How does an antibody grip a helical surface where small hydrophobic side chains sit among charged ones? It must cover the greasy parts without stranding charges away from water or a partner. That is the problem posed by this site on a non-ribosomal peptide synthase from Actinomycetes, and the binder is a nanobody. All structures and binding effects here are predictions; nothing has been measured.

Target sequence: MDQEEEMSIENKVAEIWKAVLTVPAGQEDDTFFELGGESISAVRLVSRIEDELDVLVDVGDIFEDDPNLAALIRTVQAKAAEAEAA

Starting nanobody: QVQLQESGGGLVQPGGSLRLSCAASGFTVSDRYMYWVRQAPEKGLEWVSTISSRRGVTYYKDSVKGRFTVSRDNAKNTLYLQMNSLKPEDAAQYYCATLDPSPSGKEYRGQGTQVTVSS

The predicted pose of the binder on its target:
């Protein structure tokens, strides 16, 4: 996976994150639960990630890991690399 | 218009089984993320299971993994949740749901079906 693809994933995941969760100023590093995430928003995140990036993310991992945006980006990039290797 | 109708709930003893059905109209179930959520008294909505759109990959909340199976029947345009080894903590109103594919992602949910587990 090249840098342009990684940057495209990063930008799209950030866009989805901000569209699904309300991110107040100064809370750009807050985690899913700290931003008020819950069952529906978790499903929205993973649904849009599949629709826009063709990457599968387990909804349960959102709840177990409680990621911030940077962590979610890394997860999506890793899963995208796995899908390309298959 | 998108419509979802759940059925199959009821009263069971601990260890029992139920199969929930979700009849969909206005869209094809294999074209969208479909998911089950539940709500017990004094709790918020809790995600239970998801089946991804085209690929049909299933995911489960840890506490139901190995006991619940989500599936779909494209010919009947219906989503199922097979629930085995039911526990009192599984008692809830169960909803099937999907999201509109637009970026704002309007949620569509059915009316729900009640699952009661009594000891």

Numbering runs sequentially along each chain, without an antibody scheme. Each candidate is compared with its parent, the best design so far.

What does G105S do in CDR3? The predicted effect is large and positive. Ser105 keeps glycine's backbone hydrogen bond to target Arg44, while binder Ser102 gains hydrogen bonds to target Asp51 and Glu52. Replacing flexible glycine may steady the loop against the helix. This candidate becomes the parent.

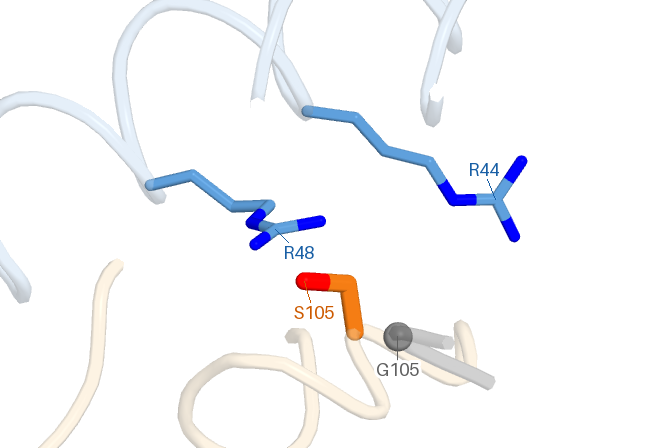
G105S near target Arg44 and Arg48, with the old side chain gray, the new one orange and target residues blue. These views use one predicted model apiece and draw its polar contacts as dashes; the text counts only contacts that most of the models share.

How does Y59L+S102N fare? It underperforms badly in silico and is dropped. In the parent, Tyr59 of CDR2 rests against target Asp58, and Ser102 hydrogen-bonds to target Asp51 and Glu52. The candidate cannot be placed reliably, so we cannot tell which change matters.

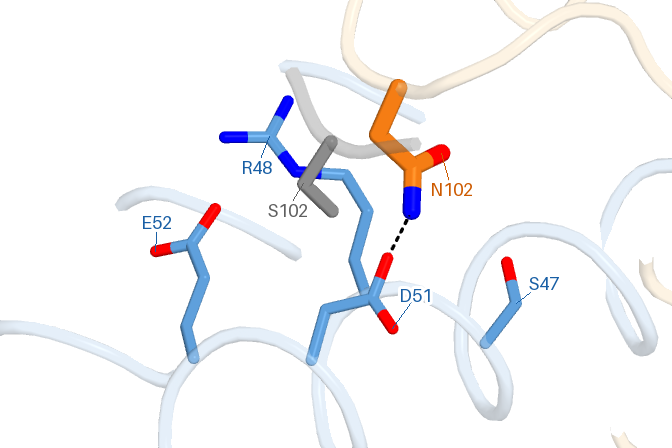
S102N near target Ser47, Arg48, Asp51 and Glu52.

What about Y33S+R55W, in CDR1 and CDR2? The predicted effect is strongly negative, and the parent stays. Ser33 hydrogen-bonds to target Glu50 but gives up tyrosine's packing against Val43, Val46 and Ser47. Trp55 lies against target Asp54 and Leu56 without arginine's salt bridge or hydrogen bond. Binder Leu45 also loses its backbone bond to target Ser39. Lost packing and lost charge pairing may both contribute.

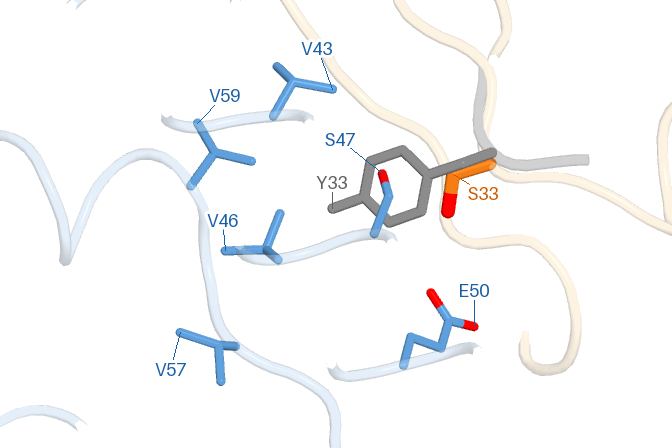
Y33S among target Val43, Val46, Ser47 and Glu50.

Where does Y35K+R55T+S105D lead? It greatly underperforms in silico, with no dependable pose, and is discarded. The parent's Tyr35 covers target Val43, its Arg55 pairs with target Asp54, and its Ser105 bonds to target Arg44. A lysine charge beside valine could be costly, but the changes are not tested separately.

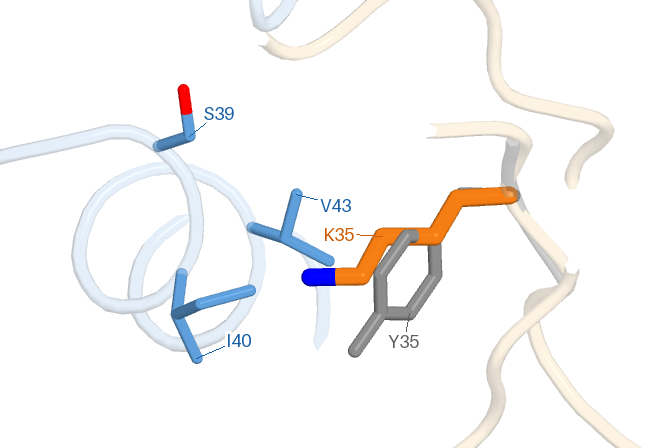
Y35K laid onto the parent's pose, near target Ser39, Ile40 and Val43.

What happens with V57Y+Y59F+P103Y? A large negative effect is predicted, leaving the parent in place. Its Val57 and Tyr59 lie against target loop residues Leu56 and Asp58, while its Pro103 grazes target Arg48. The added rings might crowd the interface, though the candidate's placement is too uncertain to show this.

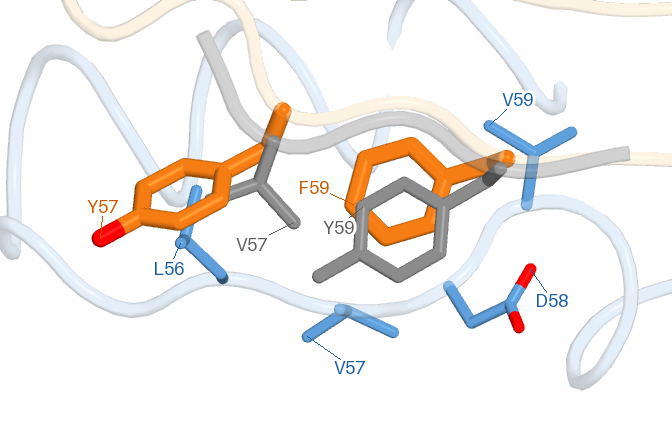
Y59F+V57Y beside target Leu56, Val57, Asp58 and Val59.

How does Y33L+S52T compare? It underperforms in silico by a wide margin and is set aside. The parent's Tyr33 covers target Val43, Val46 and Ser47, and its Ser52, in CDR2, just reaches target Glu50 and Leu56. No trustworthy pose emerges, so contacts cannot explain the result.

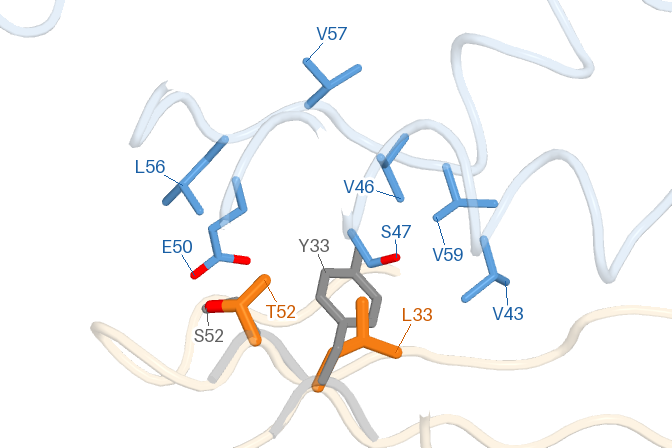
Y33L+S52T laid onto the parent's pose, near target Val46, Ser47, Glu50 and Leu56.

What do the charges of T50R+L99E bring? The predicted effect is negative, so neither is kept. Thr50 only brushes target Val59, whereas Arg50 forms a salt bridge with target Glu50. Glu99 in CDR3 pairs with target Arg44 and Arg48 but loses leucine's contact with Val43. The pose shifts, and binder Tyr33 and Tyr35 also leave that valine. New salt bridges apparently do not repay the lost hydrophobic packing.

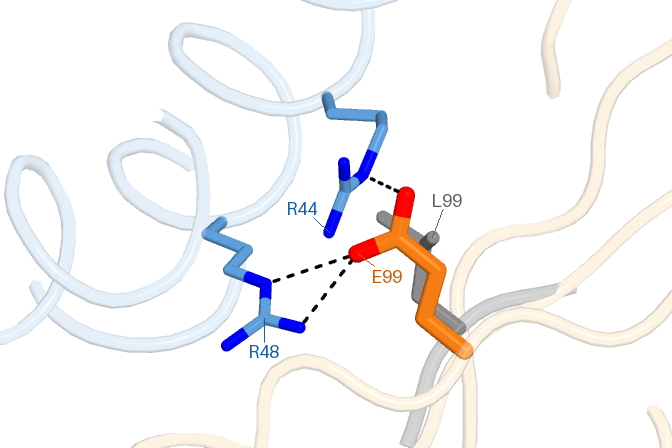
L99E near target Arg44 and Arg48, with the parent laid onto the new pose.

And Y33W+S52T? This pair underperforms sharply in silico, and the parent stands. Trp33 keeps target Val46 and Ser47 and hydrogen-bonds to Glu50, but loses Val43. Thr52 settles against target Leu56, while binder Ser53 loses its hydrogen bond to target Glu50. The larger ring may disturb its neighbours, though its effect is not isolated.

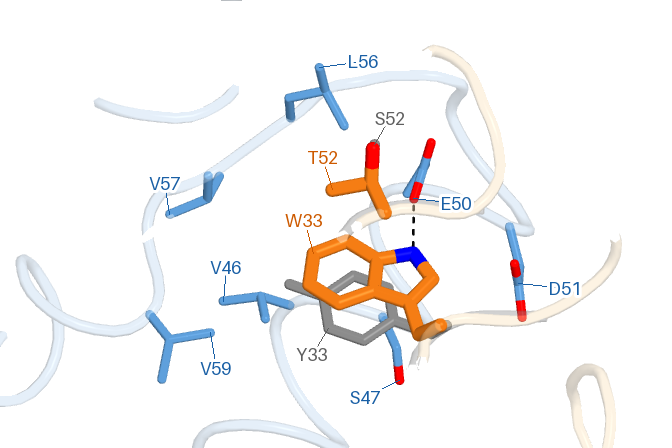
Y33W+S52T among target Val46, Ser47, Glu50 and Leu56.

What comes of S52T+L99F? It outperforms the parent in silico, and both changes carry forward. Phe99 keeps leucine's contacts with target Val43 and Arg44 and extends to Ser47. Thr52 turns a glancing contact with target Leu56 into packing, although binder Glu107 leaves target Ile40. A broad ring plausibly suits this helix face, but the gain belongs to the pair.

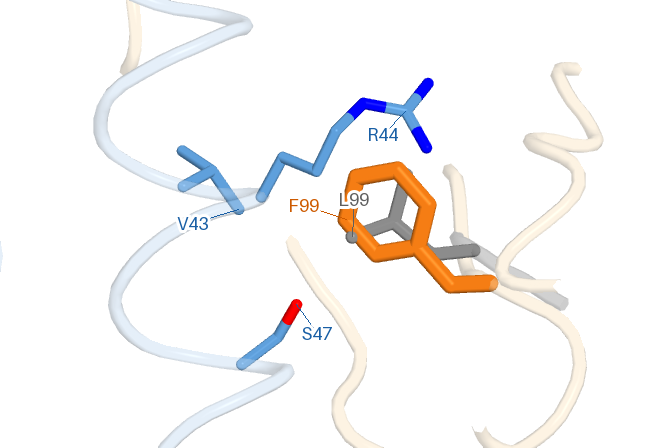
L99F beside target Val43, Arg44 and Ser47.

How does the new parent respond to T52S+R55E+P101G? The predicted effect is negative, and the candidate is dropped. Glu55 loses arginine's salt bridge and hydrogen bond to target Asp54, putting an acid near an acid. Both Glu55 and Ser52 merely skim target Leu56. Gly101, like proline, hardly meets target Asp51, but binder Ser102 loses bonds to target Asp51 and Glu52. Either loop could account for the decline.

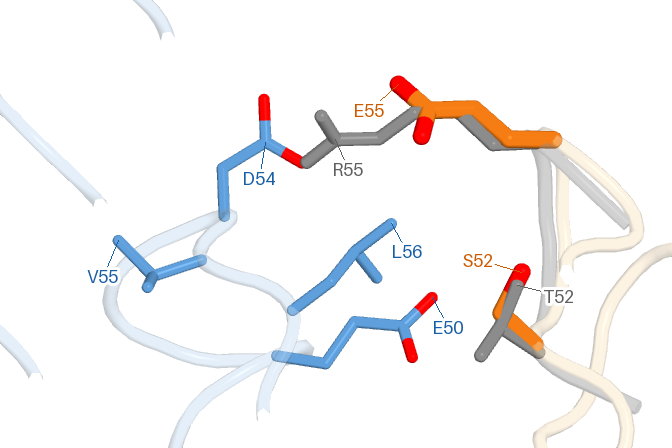
R55E+T52S near target Glu50, Asp54, Val55 and Leu56.

What should we expect from Y33H+Y35I+F99H? It underperforms heavily in silico and is not retained. All three aromatic residues touch target Val43 in the parent. Two polar histidines and a shorter isoleucine may cover that patch poorly, but there is no reliable pose to check.

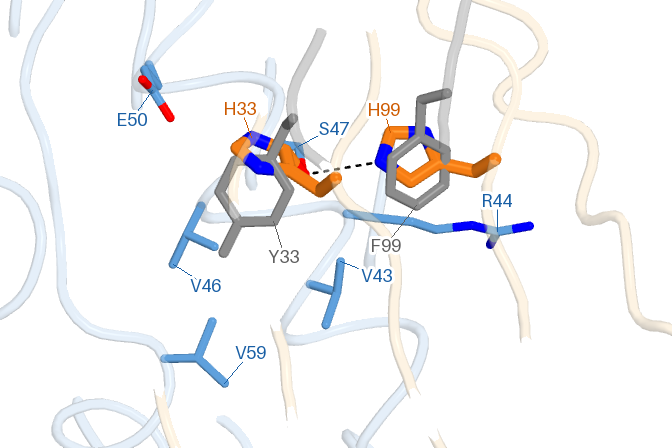
Y33H+F99H among target Val43, Arg44, Val46 and Ser47.

Where does Y33L+T52S+S102G land? The predicted effect is positive, making this the parent. Leu33 keeps target Val46 and Ser47 while releasing Val43, and the restored Ser52 still meets target Leu56. Gly102 sheds serine's side-chain bonds but keeps the backbone bond to target Asp51, and binder Ser105 gains packing and a hydrogen bond with target Arg44. Leu33 also appears in an earlier losing pair, so context seems to matter: it now accompanies Ser52, Phe99 and Gly102.

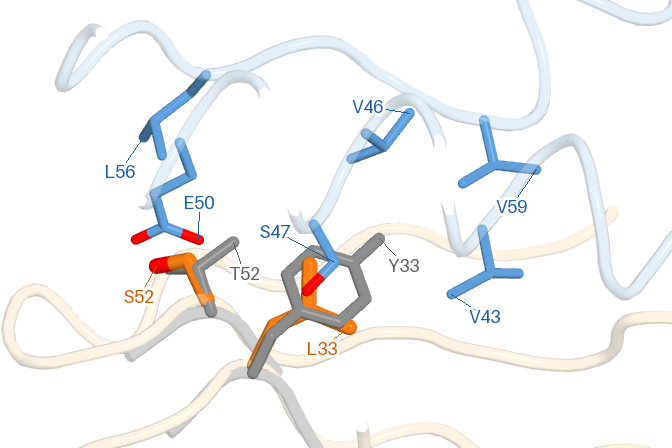
Y33L+T52S among target Val43, Val46, Ser47 and Leu56.

What does P101K do in CDR3? Its predicted effect is about neutral, and proline stays. Lysine lies against target Asp51, which proline scarcely reaches, but forms no salt bridge. Nearby opposite charges need not pair.

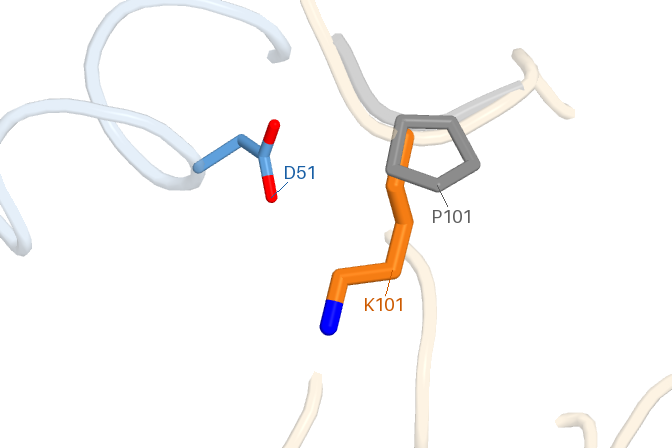
P101K beside target Asp51.

How about S53R in CDR2? It roughly ties the parent in silico and is not adopted. Arginine keeps serine's backbone bond to target Glu50, adds packing and hydrogen bonding there, and forms a salt bridge with target Asp51. The cost of ordering and desolvating a long side chain may offset these gains.

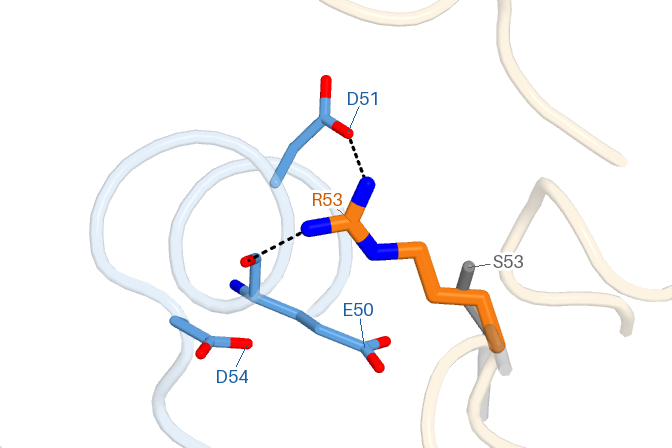
S53R near target Glu50, Asp51 and Asp54.

What follows from G102W+K106W? The candidate underperforms in silico, so the parent remains. Trp102 exchanges glycine's backbone bond to target Asp51 for packing against Arg48. Trp106 finds no lasting contact where lysine grazes target Arg44. Binder Ser105 loses packing against both target arginines and a hydrogen bond to Arg44, suggesting that the bulk unsettles CDR3.

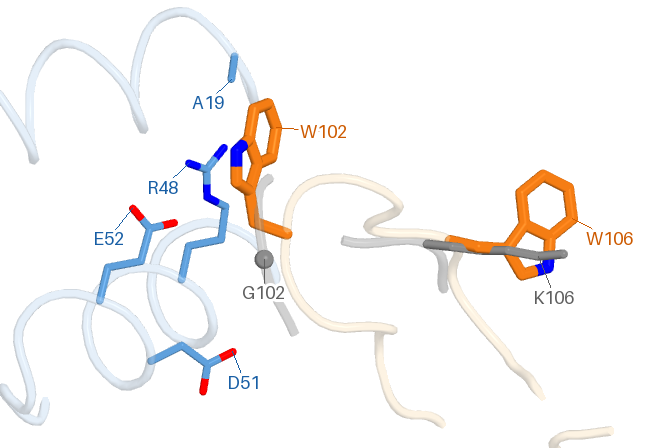
G102W+K106W with target Ala19, Arg48, Asp51 and Glu52.

How does S53K fare? Essentially no effect is predicted, and serine is kept. Lysine preserves the backbone bond to target Glu50, leans on that residue and pairs with target Asp51. As with arginine, the salt bridge may only repay its own cost.

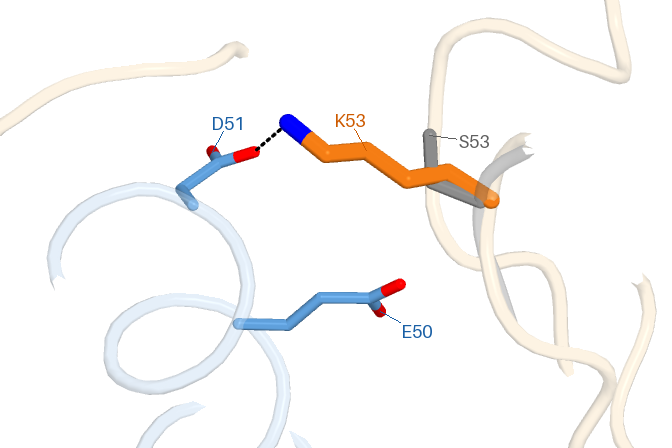
S53K beside target Glu50 and Asp51.

The best design overall is therefore Y33L+L99F+S102G+G105S, which far outperforms the starting nanobody in silico and has a confidently predicted interface.

Final sequence: QVQLQESGGGLVQPGGSLRLSCAASGFTVSDRLMYWVRQAPEKGLEWVSTISSRRGVTYYKDSVKGRFTVSRDNAKNTLYLQMNSLKPEDAAQYYCATFDPGPSSKEYRGQGTQVTVSS

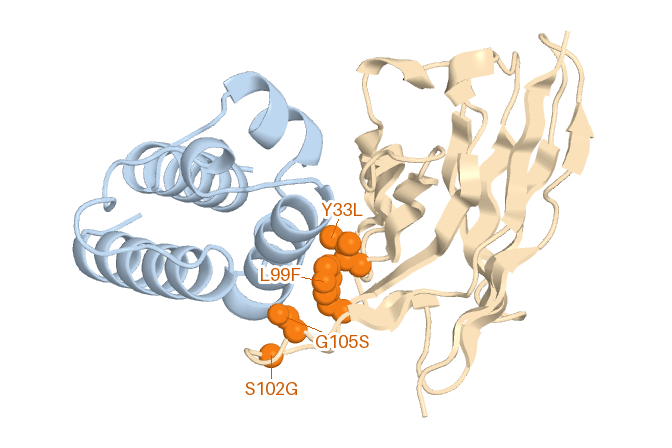
The final complex, with the target pale blue, the binder pale orange and the side chains that differ from the start as orange spheres.

So what does this target want from a binder? The predictions favor hydrophobic cover for the helix around target Val43, supplied by aromatic Tyr35 and Phe99, with Leu33 alongside. Framework Leu45 and Trp47, never varied here, add packing and backbone bonds to target Ser39. In CDR2, the favored designs keep a positive Arg55 against target Asp54, with Val57 and Tyr59 along target Leu56 and Asp58. In CDR3, they use small residues: Gly102 bonds through the backbone to target Asp51, and Ser105, the only gain traced to a single change, engages target Arg44.

The predictions disfavor combinations that trade hydrophobic cover for charge, remove binder Arg55 or load the CDR3 tip with bulky rings. Extra positive charge at binder positions 53 and 101 brings no clear predicted benefit, even when it adds contacts.